Interviewer: The target is a bacterial response regulator: MRVFIVEDSEVVRERLITMLSEIKGVEIVGEAENTVEAIKAIREQRPIVVILDLRLTAGNGIEVLKGLRQEQIPAMVIVLTNYPYPQYRKRCMDLGADYFFDKSTGFEKVSQVLKQLIRNS

The starting minibinder is: HSGLSRRERALAIAIQDFISYLRYRYPDAVRGMSDEQLRRILEELLEEENPSASELEGIQRYLFDPEMASEEAARRARRIVERVLERVRAQ

In silico complex, binder last:
């Protein structure tokens, strides 16, 4: 399971890396801190799963999601955000996100999704 | 601070969203500006514009995704962006 991380917080990014490294069958293929860097790297690395923060230092995760879908990149998108407002959730899901989680409770949920995907593959 | 009004919270969020939007959409124009410099310009402009909490929330929807915003919110957000860029050029 090849995973890419889009997250500008070093603390959050390190927590994600630690959690993912404990899941057998997960490979972290790259990381990005902004929209432009993320789209470029995802195109090159062709991950199976993208973990995506909505709020970035330059731009936001909605632009990454739009870019991936406009280019028809088939990666599964798991949104993980501190801003789990219903209207943002609905918009992300309408744009083709597969999951939408609040960071406050969402790390375990990301782990559960990845384990399930590995089990079913 | 712990008692921030709805408007005060919406204003703080809107300022952060404007800075992120400006750095993404106009990176060359704002390259020499710190976050603190941009925040001060935005605070002054938003004081002059004096949007309500509801209007700030509409602007936030525009900055998140232009397709979620009303035309009024979009016009107001774009006007604020233009005014920021004018102030930055005058630096």
């Amino acid at each position: 399971m090849r995973v890419f991380i889009v997250e500008d917080s070093e603390v959050v990014r390190e927590r994600l890396i630690t959690m993912l490294s404990e899941i057998k069958g997960v490979e972290i293929v790259g990381e990005a801190e902004n929209t432009v860097e993320a789209i470029k790297a995802i195109r090159e690395q062709r991950p199976i799963v993208v973990i995506l923060d909505l709020r970035l230092t330059a731009g936001n995760g909605i632009e990454v999601l739009k870019g991936l879908r406009q280019e028809q990149i088939p990666a599964m998108v798991i949104v993980l955000t501190n801003y789990p407002y219903p209207q943002y959730r609905k918009r992300c899901m309408d744009l083709g996100a597969d999951y939408f989680f609040d960071k406050s409770t969402g790390f375990e949920k990301v782990s559960q999704v990845l384990k399930q995907l590995i089990r079913n593959s | 601070h712990s008692g921030l009004s709805r408007r005060e919270r919406a204003l703080a969020i809107a300022i952060q969203d404007f800075i992120s939007y400006l750095r993404y959409r106009y990176p060359d124009a704002v390259r020499g500006m710190s976050d603190e410099q941009l925040r001060r310009i935005l605070e002054e402009l938003l004081e002059e514009e004096n949007p309500s909490a509801s209007e700030l929330e509409g602007i936030q929807r525009y900055l998140f995704d232009p397709e979620m915003a009303s035309e009024e919110a979009a016009r107001r957000a774009r006007r604020i962006v233009e005014r920021v860029l004018e102030r930055v050029r005058a630096q």

Designer: All structures and outcomes here are computed predictions, with no laboratory measurement behind them.

Interviewer: Which is predicted to bind more tightly, the p.Asp17Asn/p.Phe64Gly variant or the starting design?

Designer: The starting design. These replacements remove a charge from the binder's first helix and an aromatic ring from its third. Neither design settles into a reliable pose, so contacts cannot explain the difference.

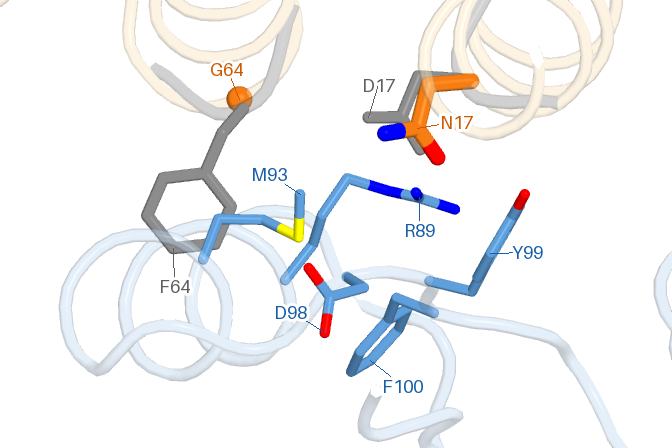
Binder replacements p.Asp17Asn/p.Phe64Gly near target Arg89, Tyr99 and Phe100, with the old binder laid onto the new pose, old side chains gray, new ones orange and target residues blue. Dashes in these pictures mark polar contacts in a single prediction; only those that persist from model to model count as bonds in the text.

Interviewer: Does p.Ile13Glu/p.Met68Leu reduce predicted affinity?

Designer: No, it rises sharply, and we keep both replacements. A defined pose appears, with binder loop residue Leu68 against target Gln87, Tyr88 and Arg91, while Glu13 in the first helix grazes target Arg55 and Tyr83. Leucine's branched, nonpolar side chain may suit the tyrosine ring, but the two contributions cannot be separated.

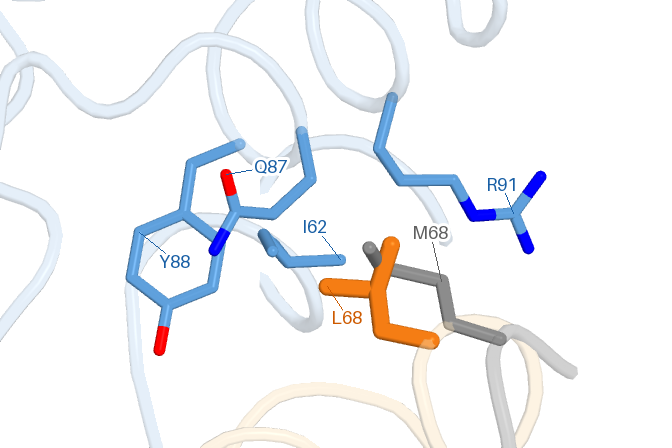
Binder replacement p.Met68Leu beside target Gln87, Tyr88 and Arg91.

Interviewer: Does p.Arg25Tyr/p.Leu68Ala retain less predicted affinity than the best design so far?

Designer: Yes, much less, and the pose becomes uncertain. Alanine is probably too short to cover the patch Leu68 occupies. The binder's first helix also loses Arg25, which lightly touches target Glu63.

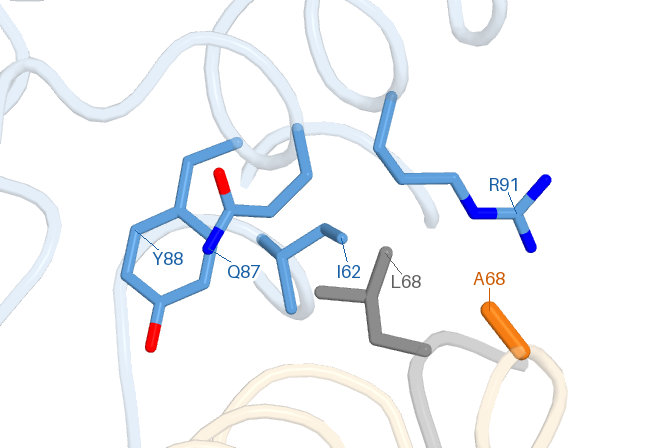
Binder replacement p.Leu68Ala beside target Gln87, Tyr88 and Arg91.

Interviewer: Is modelled binding worse or better with p.Ser20Glu/p.Arg61Gln/p.Phe64Tyr?

Designer: Far worse, with no dependable pose. Beforehand, binder Ser20 in the first helix hydrogen-bonds to the backbone of target Leu56 and Thr57, where glutamate may not fit. In the binder's third helix, Arg61 rests on target Gln87 and Tyr88, and Phe64 on target Leu54, Arg55, Asn60 and Tyr88. Any of the replacements could be responsible.

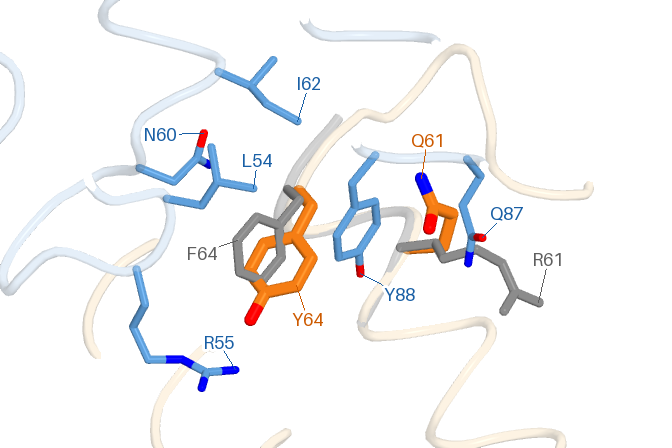
Binder replacements p.Arg61Gln/p.Phe64Tyr, laid onto the earlier pose, near target Leu54, Asn60, Gln87 and Tyr88.

Interviewer: How does p.Glu13Tyr/p.Gln16Met/p.Phe64Val compare with the best design so far?

Designer: It is predicted to bind far more weakly, and its placement is unresolved. Valine probably cannot reach across the surface that binder Phe64 covers. Binder Glu13 and Gln16, both beside target Arg55, also become less polar, so the cause is unclear.

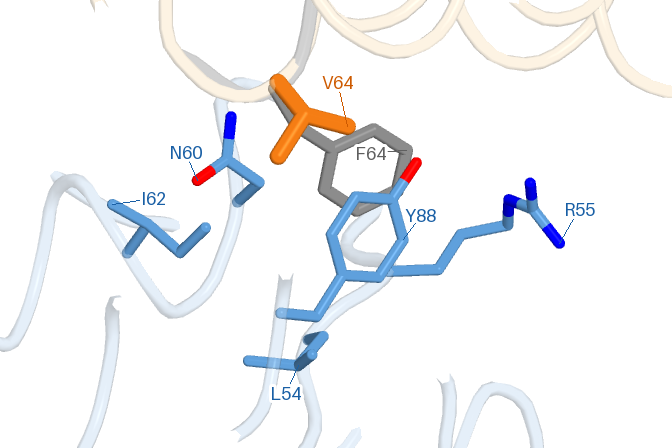
Binder replacement p.Phe64Val, laid onto the earlier pose, near target Leu54, Asn60 and Tyr88.

Interviewer: Does p.Glu13Gln/p.Arg25Pro/p.Leu68Met lower the expected affinity?

Designer: Yes, steeply, leaving no clear pose. Binder position 68 returns to methionine, giving up leucine's fit against target Tyr88, and position 13 loses its charge near target Arg55. Proline may also distort the end of the binder's first helix.

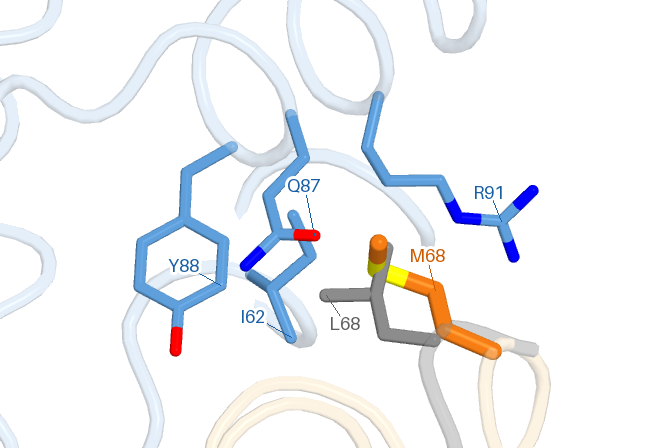
Binder replacement p.Leu68Met beside target Gln87, Tyr88 and Arg91.

Interviewer: Does p.Phe64Met retain less affinity in the prediction?

Designer: No, it holds more, and becomes the best design so far. Binder Met64 still lies against target Leu54, Asn60 and Tyr88 and keeps the backbone hydrogen bond to Asn60, while trading contact with Arg55 for Ile62. A flexible nonpolar chain seems to follow this surface better than a rigid ring.

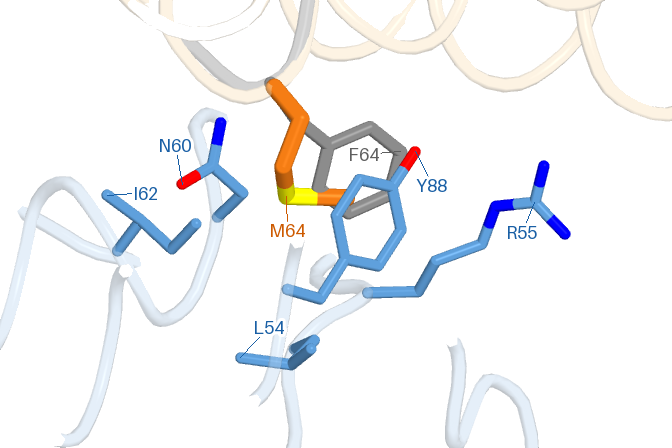
Binder replacement p.Phe64Met among target Leu54, Arg55, Asn60, Ile62 and Tyr88.

Interviewer: Is predicted binding worse or better with p.Met64His/p.Pro66Glu/p.Glu67Tyr?

Designer: Much worse, and the pose is lost. Histidine brings a polar ring to binder Met64's largely nonpolar site, and tyrosine cannot make binder Glu67's salt bridge with target Arg91. Binder Pro66 has no lasting target contact but may shape its loop.

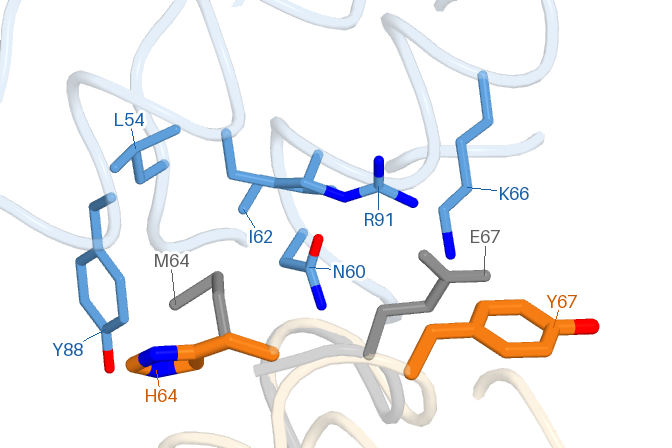
Binder replacements p.Met64His/p.Glu67Tyr, laid onto the earlier pose, near target Leu54, Ile62, Tyr88 and Arg91.

Interviewer: Which should bind more tightly, p.Asp28Glu or the best design so far?

Designer: Neither; the predictions look about equivalent, so Asp28 stays. Neither acid at this binder loop position engages the target consistently. Binder Asp65 stops packing against target Arg91, at no evident cost.

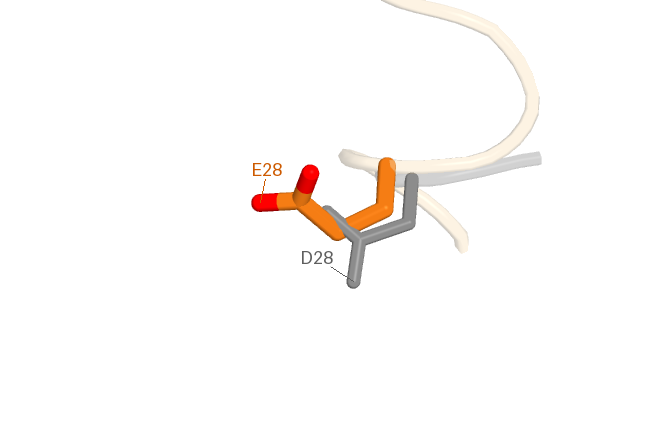
Binder replacement p.Asp28Glu, with no target residue close enough to draw.

Interviewer: Does p.Ser20Gly/p.Leu68Ile reduce computed affinity?

Designer: Yes, though the pose survives. Binder Gly20 keeps the backbone-to-backbone hydrogen bond with target Gly59 but has no hydroxyl to offer target Leu56. Binder Ile68 holds target Tyr88 and Arg91 but misses Gln87, and binder Met64 leaves target Leu54. New contacts from binder Glu13 to target Tyr83 and Tyr85, and binder Gln16 to target Arg55, apparently do not compensate.

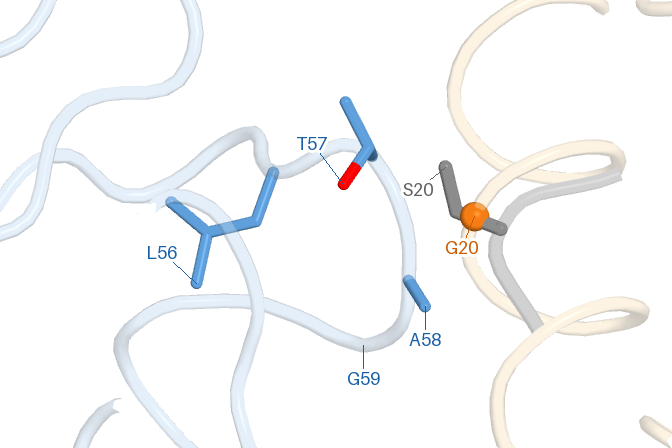
Binder replacement p.Ser20Gly beside target Leu56, Thr57, Ala58 and Gly59.

Interviewer: Does p.Ala12Arg retain less predicted affinity?

Designer: No, about the same, and it is not carried forward. Neither side chain at this spot in the binder's first helix stays in touch with the target, so the added charge probably finds no partner there.

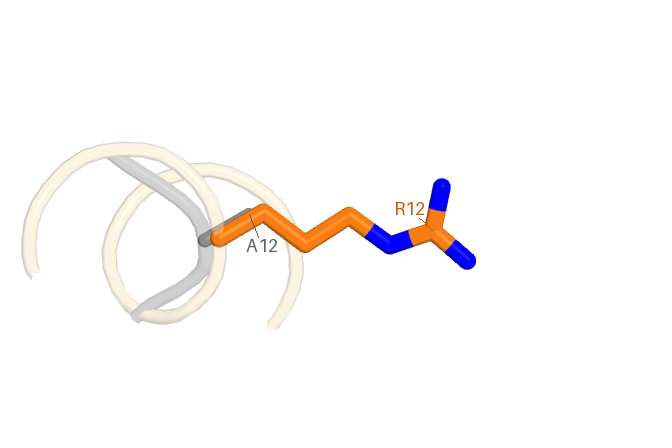
Binder replacement p.Ala12Arg, with no target residue near enough to show.

Interviewer: Is binding expected to be worse or better with p.Gln16Glu/p.Ser20Trp/p.Glu67Gln?

Designer: Far worse, without a convincing pose. Tryptophan is probably too bulky where binder Ser20 meets the target's backbone, and glutamine removes the charge that pairs binder Glu67 with target Arg91. Binder Gln16 only brushes target Arg55, and an acid there does not rescue the combination.

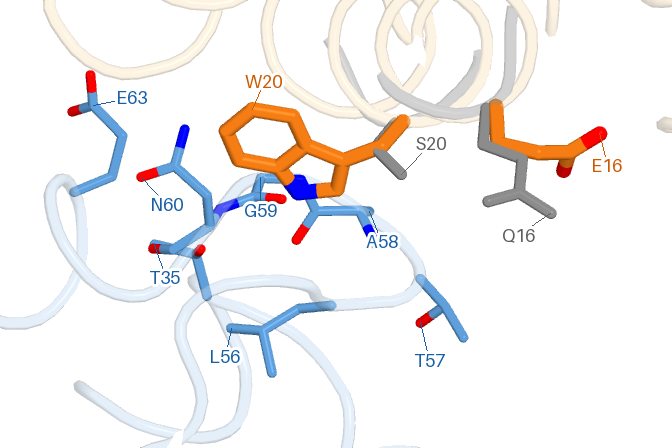
Binder replacements p.Gln16Glu/p.Ser20Trp, laid onto the earlier pose, near target Leu56, Thr57, Gly59 and Asn60.

Interviewer: Between p.Arg23Ala/p.Glu67Ile and the best design so far, which has the tighter predicted binding?

Designer: The best design so far, by a wide margin; the variant finds no firm placement. Alanine trims binder Arg23, which reaches from the first helix to target Ala58. Isoleucine removes the salt bridge to target Arg91. Either loss could matter.

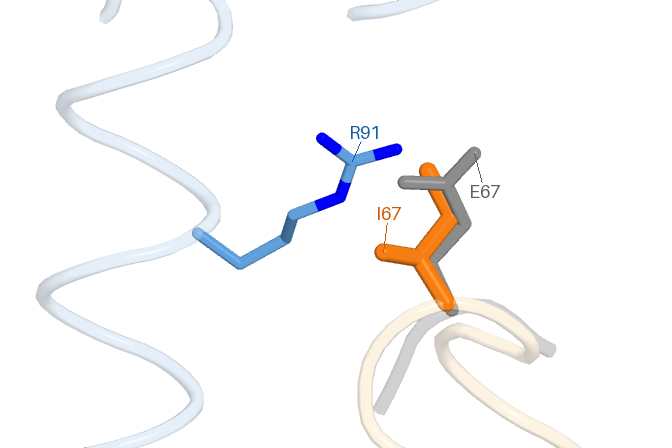
Binder replacement p.Glu67Ile, laid onto the earlier pose, near target Arg91.

Interviewer: Does p.Glu13Ile/p.Tyr26His/p.Arg61Leu reduce modelled affinity?

Designer: No, it increases, and all three go forward. Binder Leu61 exchanges arginine's hydrogen bond with target Gln87 for nonpolar packing on Tyr88. Binder Ile13 gives up glutamate's closer contact and backbone hydrogen bond with target Arg55, only skimming Arg55, Tyr83 and Tyr85. Binder loop position 26 has no regular contact before or after. Meanwhile, binder Arg25 gains a salt bridge with target Glu63, and binder Met64 reaches target Arg55. Leu61 is a plausible contributor, but it is never tried alone.

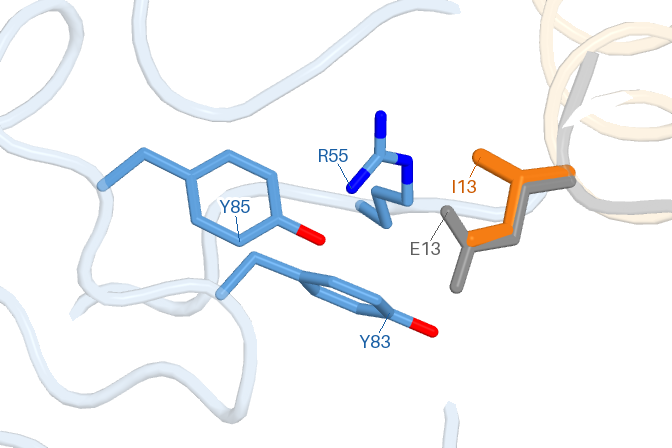
Binder replacement p.Glu13Ile near target Arg55, Tyr83 and Tyr85.

Interviewer: Does p.Ser20Asn/p.Met64Leu retain less predicted affinity than this new design?

Designer: Yes, far less, although it keeps a pose. Binder Asn20 still bonds to target Leu56 and Gly59 but merely leans on Thr57, losing that hydrogen bond. Binder Leu64 keeps target Asn60, Ile62 and Tyr88 but loses Leu54 and Arg55, perhaps lacking methionine's reach. A salt bridge gained between binder Glu67 and target Arg91 is not enough.

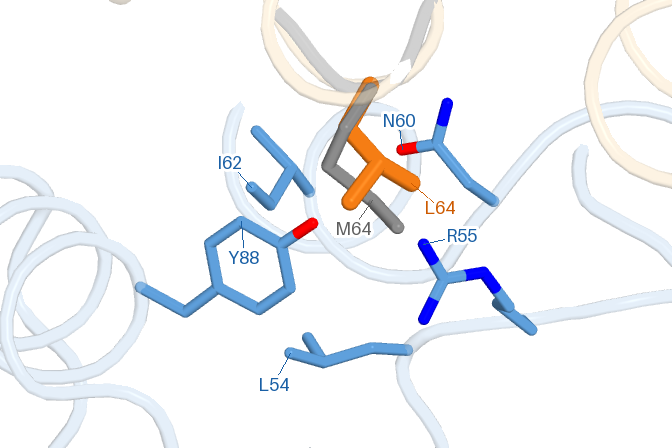
Binder replacement p.Met64Leu among target Leu54, Arg55, Asn60, Ile62 and Tyr88.

Interviewer: Is computed binding worse or better with p.Ser20Tyr/p.Arg25Leu/p.Met64Tyr?

Designer: Much worse, with no trustworthy pose. Large rings may crowd both binder Ser20's site on the target's loop and binder Met64's site by target Leu54 and Ile62. Leucine also cannot form binder Arg25's salt bridge with target Glu63.

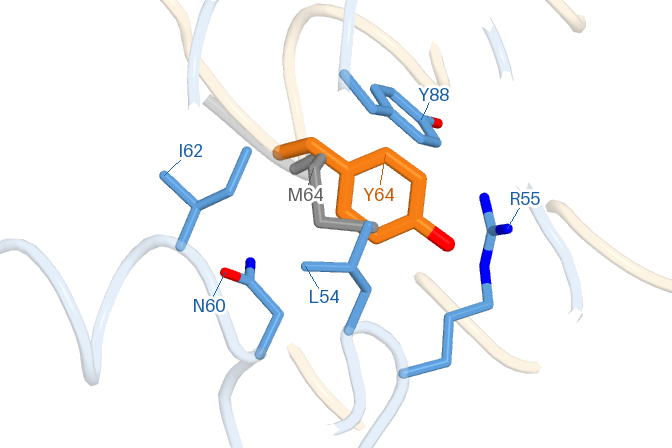
Binder replacement p.Met64Tyr, laid onto the earlier pose, near target Leu54, Ile62 and Tyr88.

Interviewer: Which do the predictions favor, p.Asp17Asn/p.Asp65Tyr or the best design so far?

Designer: The best design so far, strongly, and the variant's pose is undefined. Binder Asp17 forms a salt bridge with target Arg55, while binder loop residue Asp65 pairs with target Lys66 and Arg91 and touches Ile62. Removing both negative charges likely leaves these basic residues without important partners.

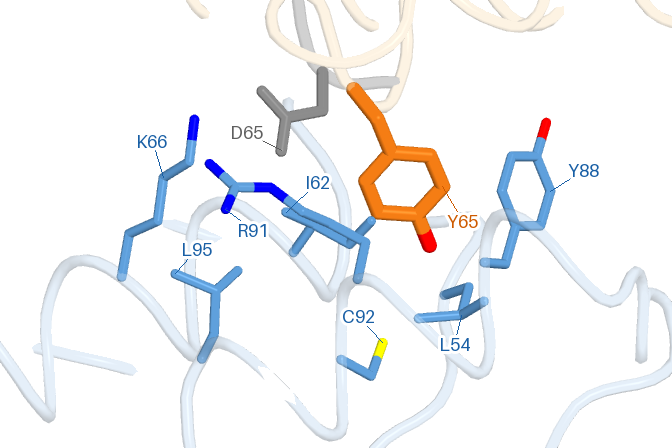
Binder replacement p.Asp65Tyr, laid onto the earlier pose, near target Ile62, Lys66 and Arg91.

Interviewer: Does p.Met64Phe reduce predicted affinity?

Designer: Yes, greatly. Binder Phe64 keeps target Leu54, Ile62, Tyr88 and the backbone bond to Asn60, but no longer packs against Arg55 or Asn60. Binder Asp17 loses target Arg55, salt bridge included, while binder Glu67 swaps packing on target Arg91 for a salt bridge. The ring may shift the binder slightly, and methionine again comes out ahead in a direct comparison.

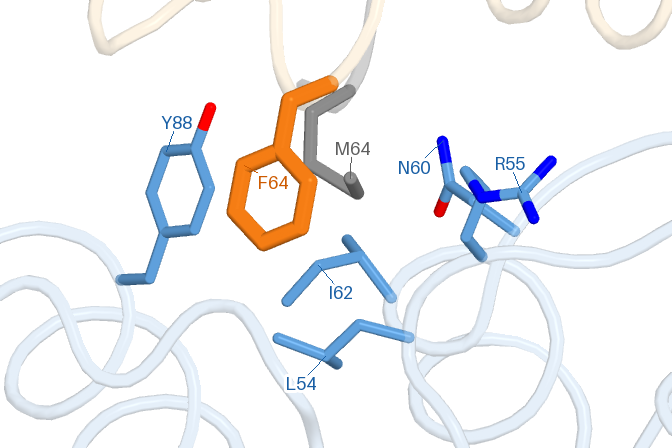
Binder replacement p.Met64Phe among target Leu54, Arg55, Asn60, Ile62 and Tyr88.

Interviewer: Which design is best overall?

Designer: The one carrying p.Tyr26His/p.Arg61Leu/p.Phe64Met/p.Met68Leu, with position 13 back at its original isoleucine. It has a well-defined modelled interface and is predicted to bind far better than the start.

Its sequence is: HSGLSRRERALAIAIQDFISYLRYRHPDAVRGMSDEQLRRILEELLEEENPSASELEGIQLYLMDPELASEEAARRARRIVERVLERVRAQ

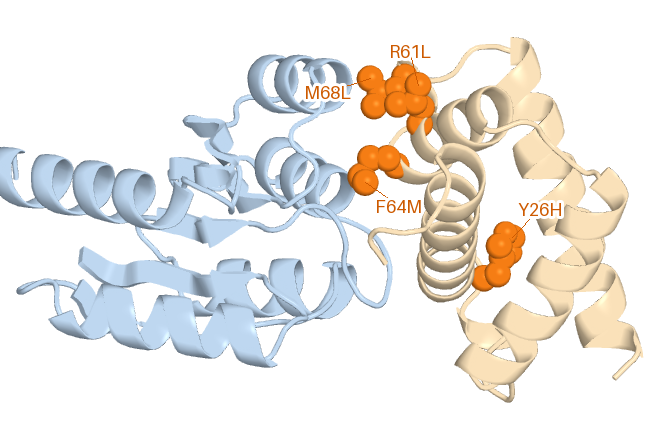
The whole final complex, with the target pale blue, the binder pale orange and side chains that differ from the start as orange spheres.

Interviewer: What does this target want from a binder?

Designer: The predictions favor nonpolar side chains around target Tyr88: leucines at binder positions 61 and 68, and a flexible methionine at 64 that also reaches target Leu54 and Ile62. Methionine over phenylalanine is the best-supported choice, since most other preferences come from combined replacements.

Along the target's loop from Leu56 to Asn60, they favor a small hydrogen-bonding serine at binder position 20 and backbone bonds from binder residues 63 and 64. Binder Arg23 covers target Ala58, and binder Tyr24, never varied, lies against target Thr35, Val36, Gly59 and Glu63.

Around that core, they favor complementary charges: binder Asp17 for target Arg55, binder Arg25 for target Glu63, binder Asp65 for target Lys66 and Arg91, and binder Glu67 beside that same arginine.

In the binder, they argue against bulk at position 20, rings or short side chains at 64, trimming Leu68, and removing those charges. The replacements tried at positions 12 and 28, away from the target, make little predicted difference.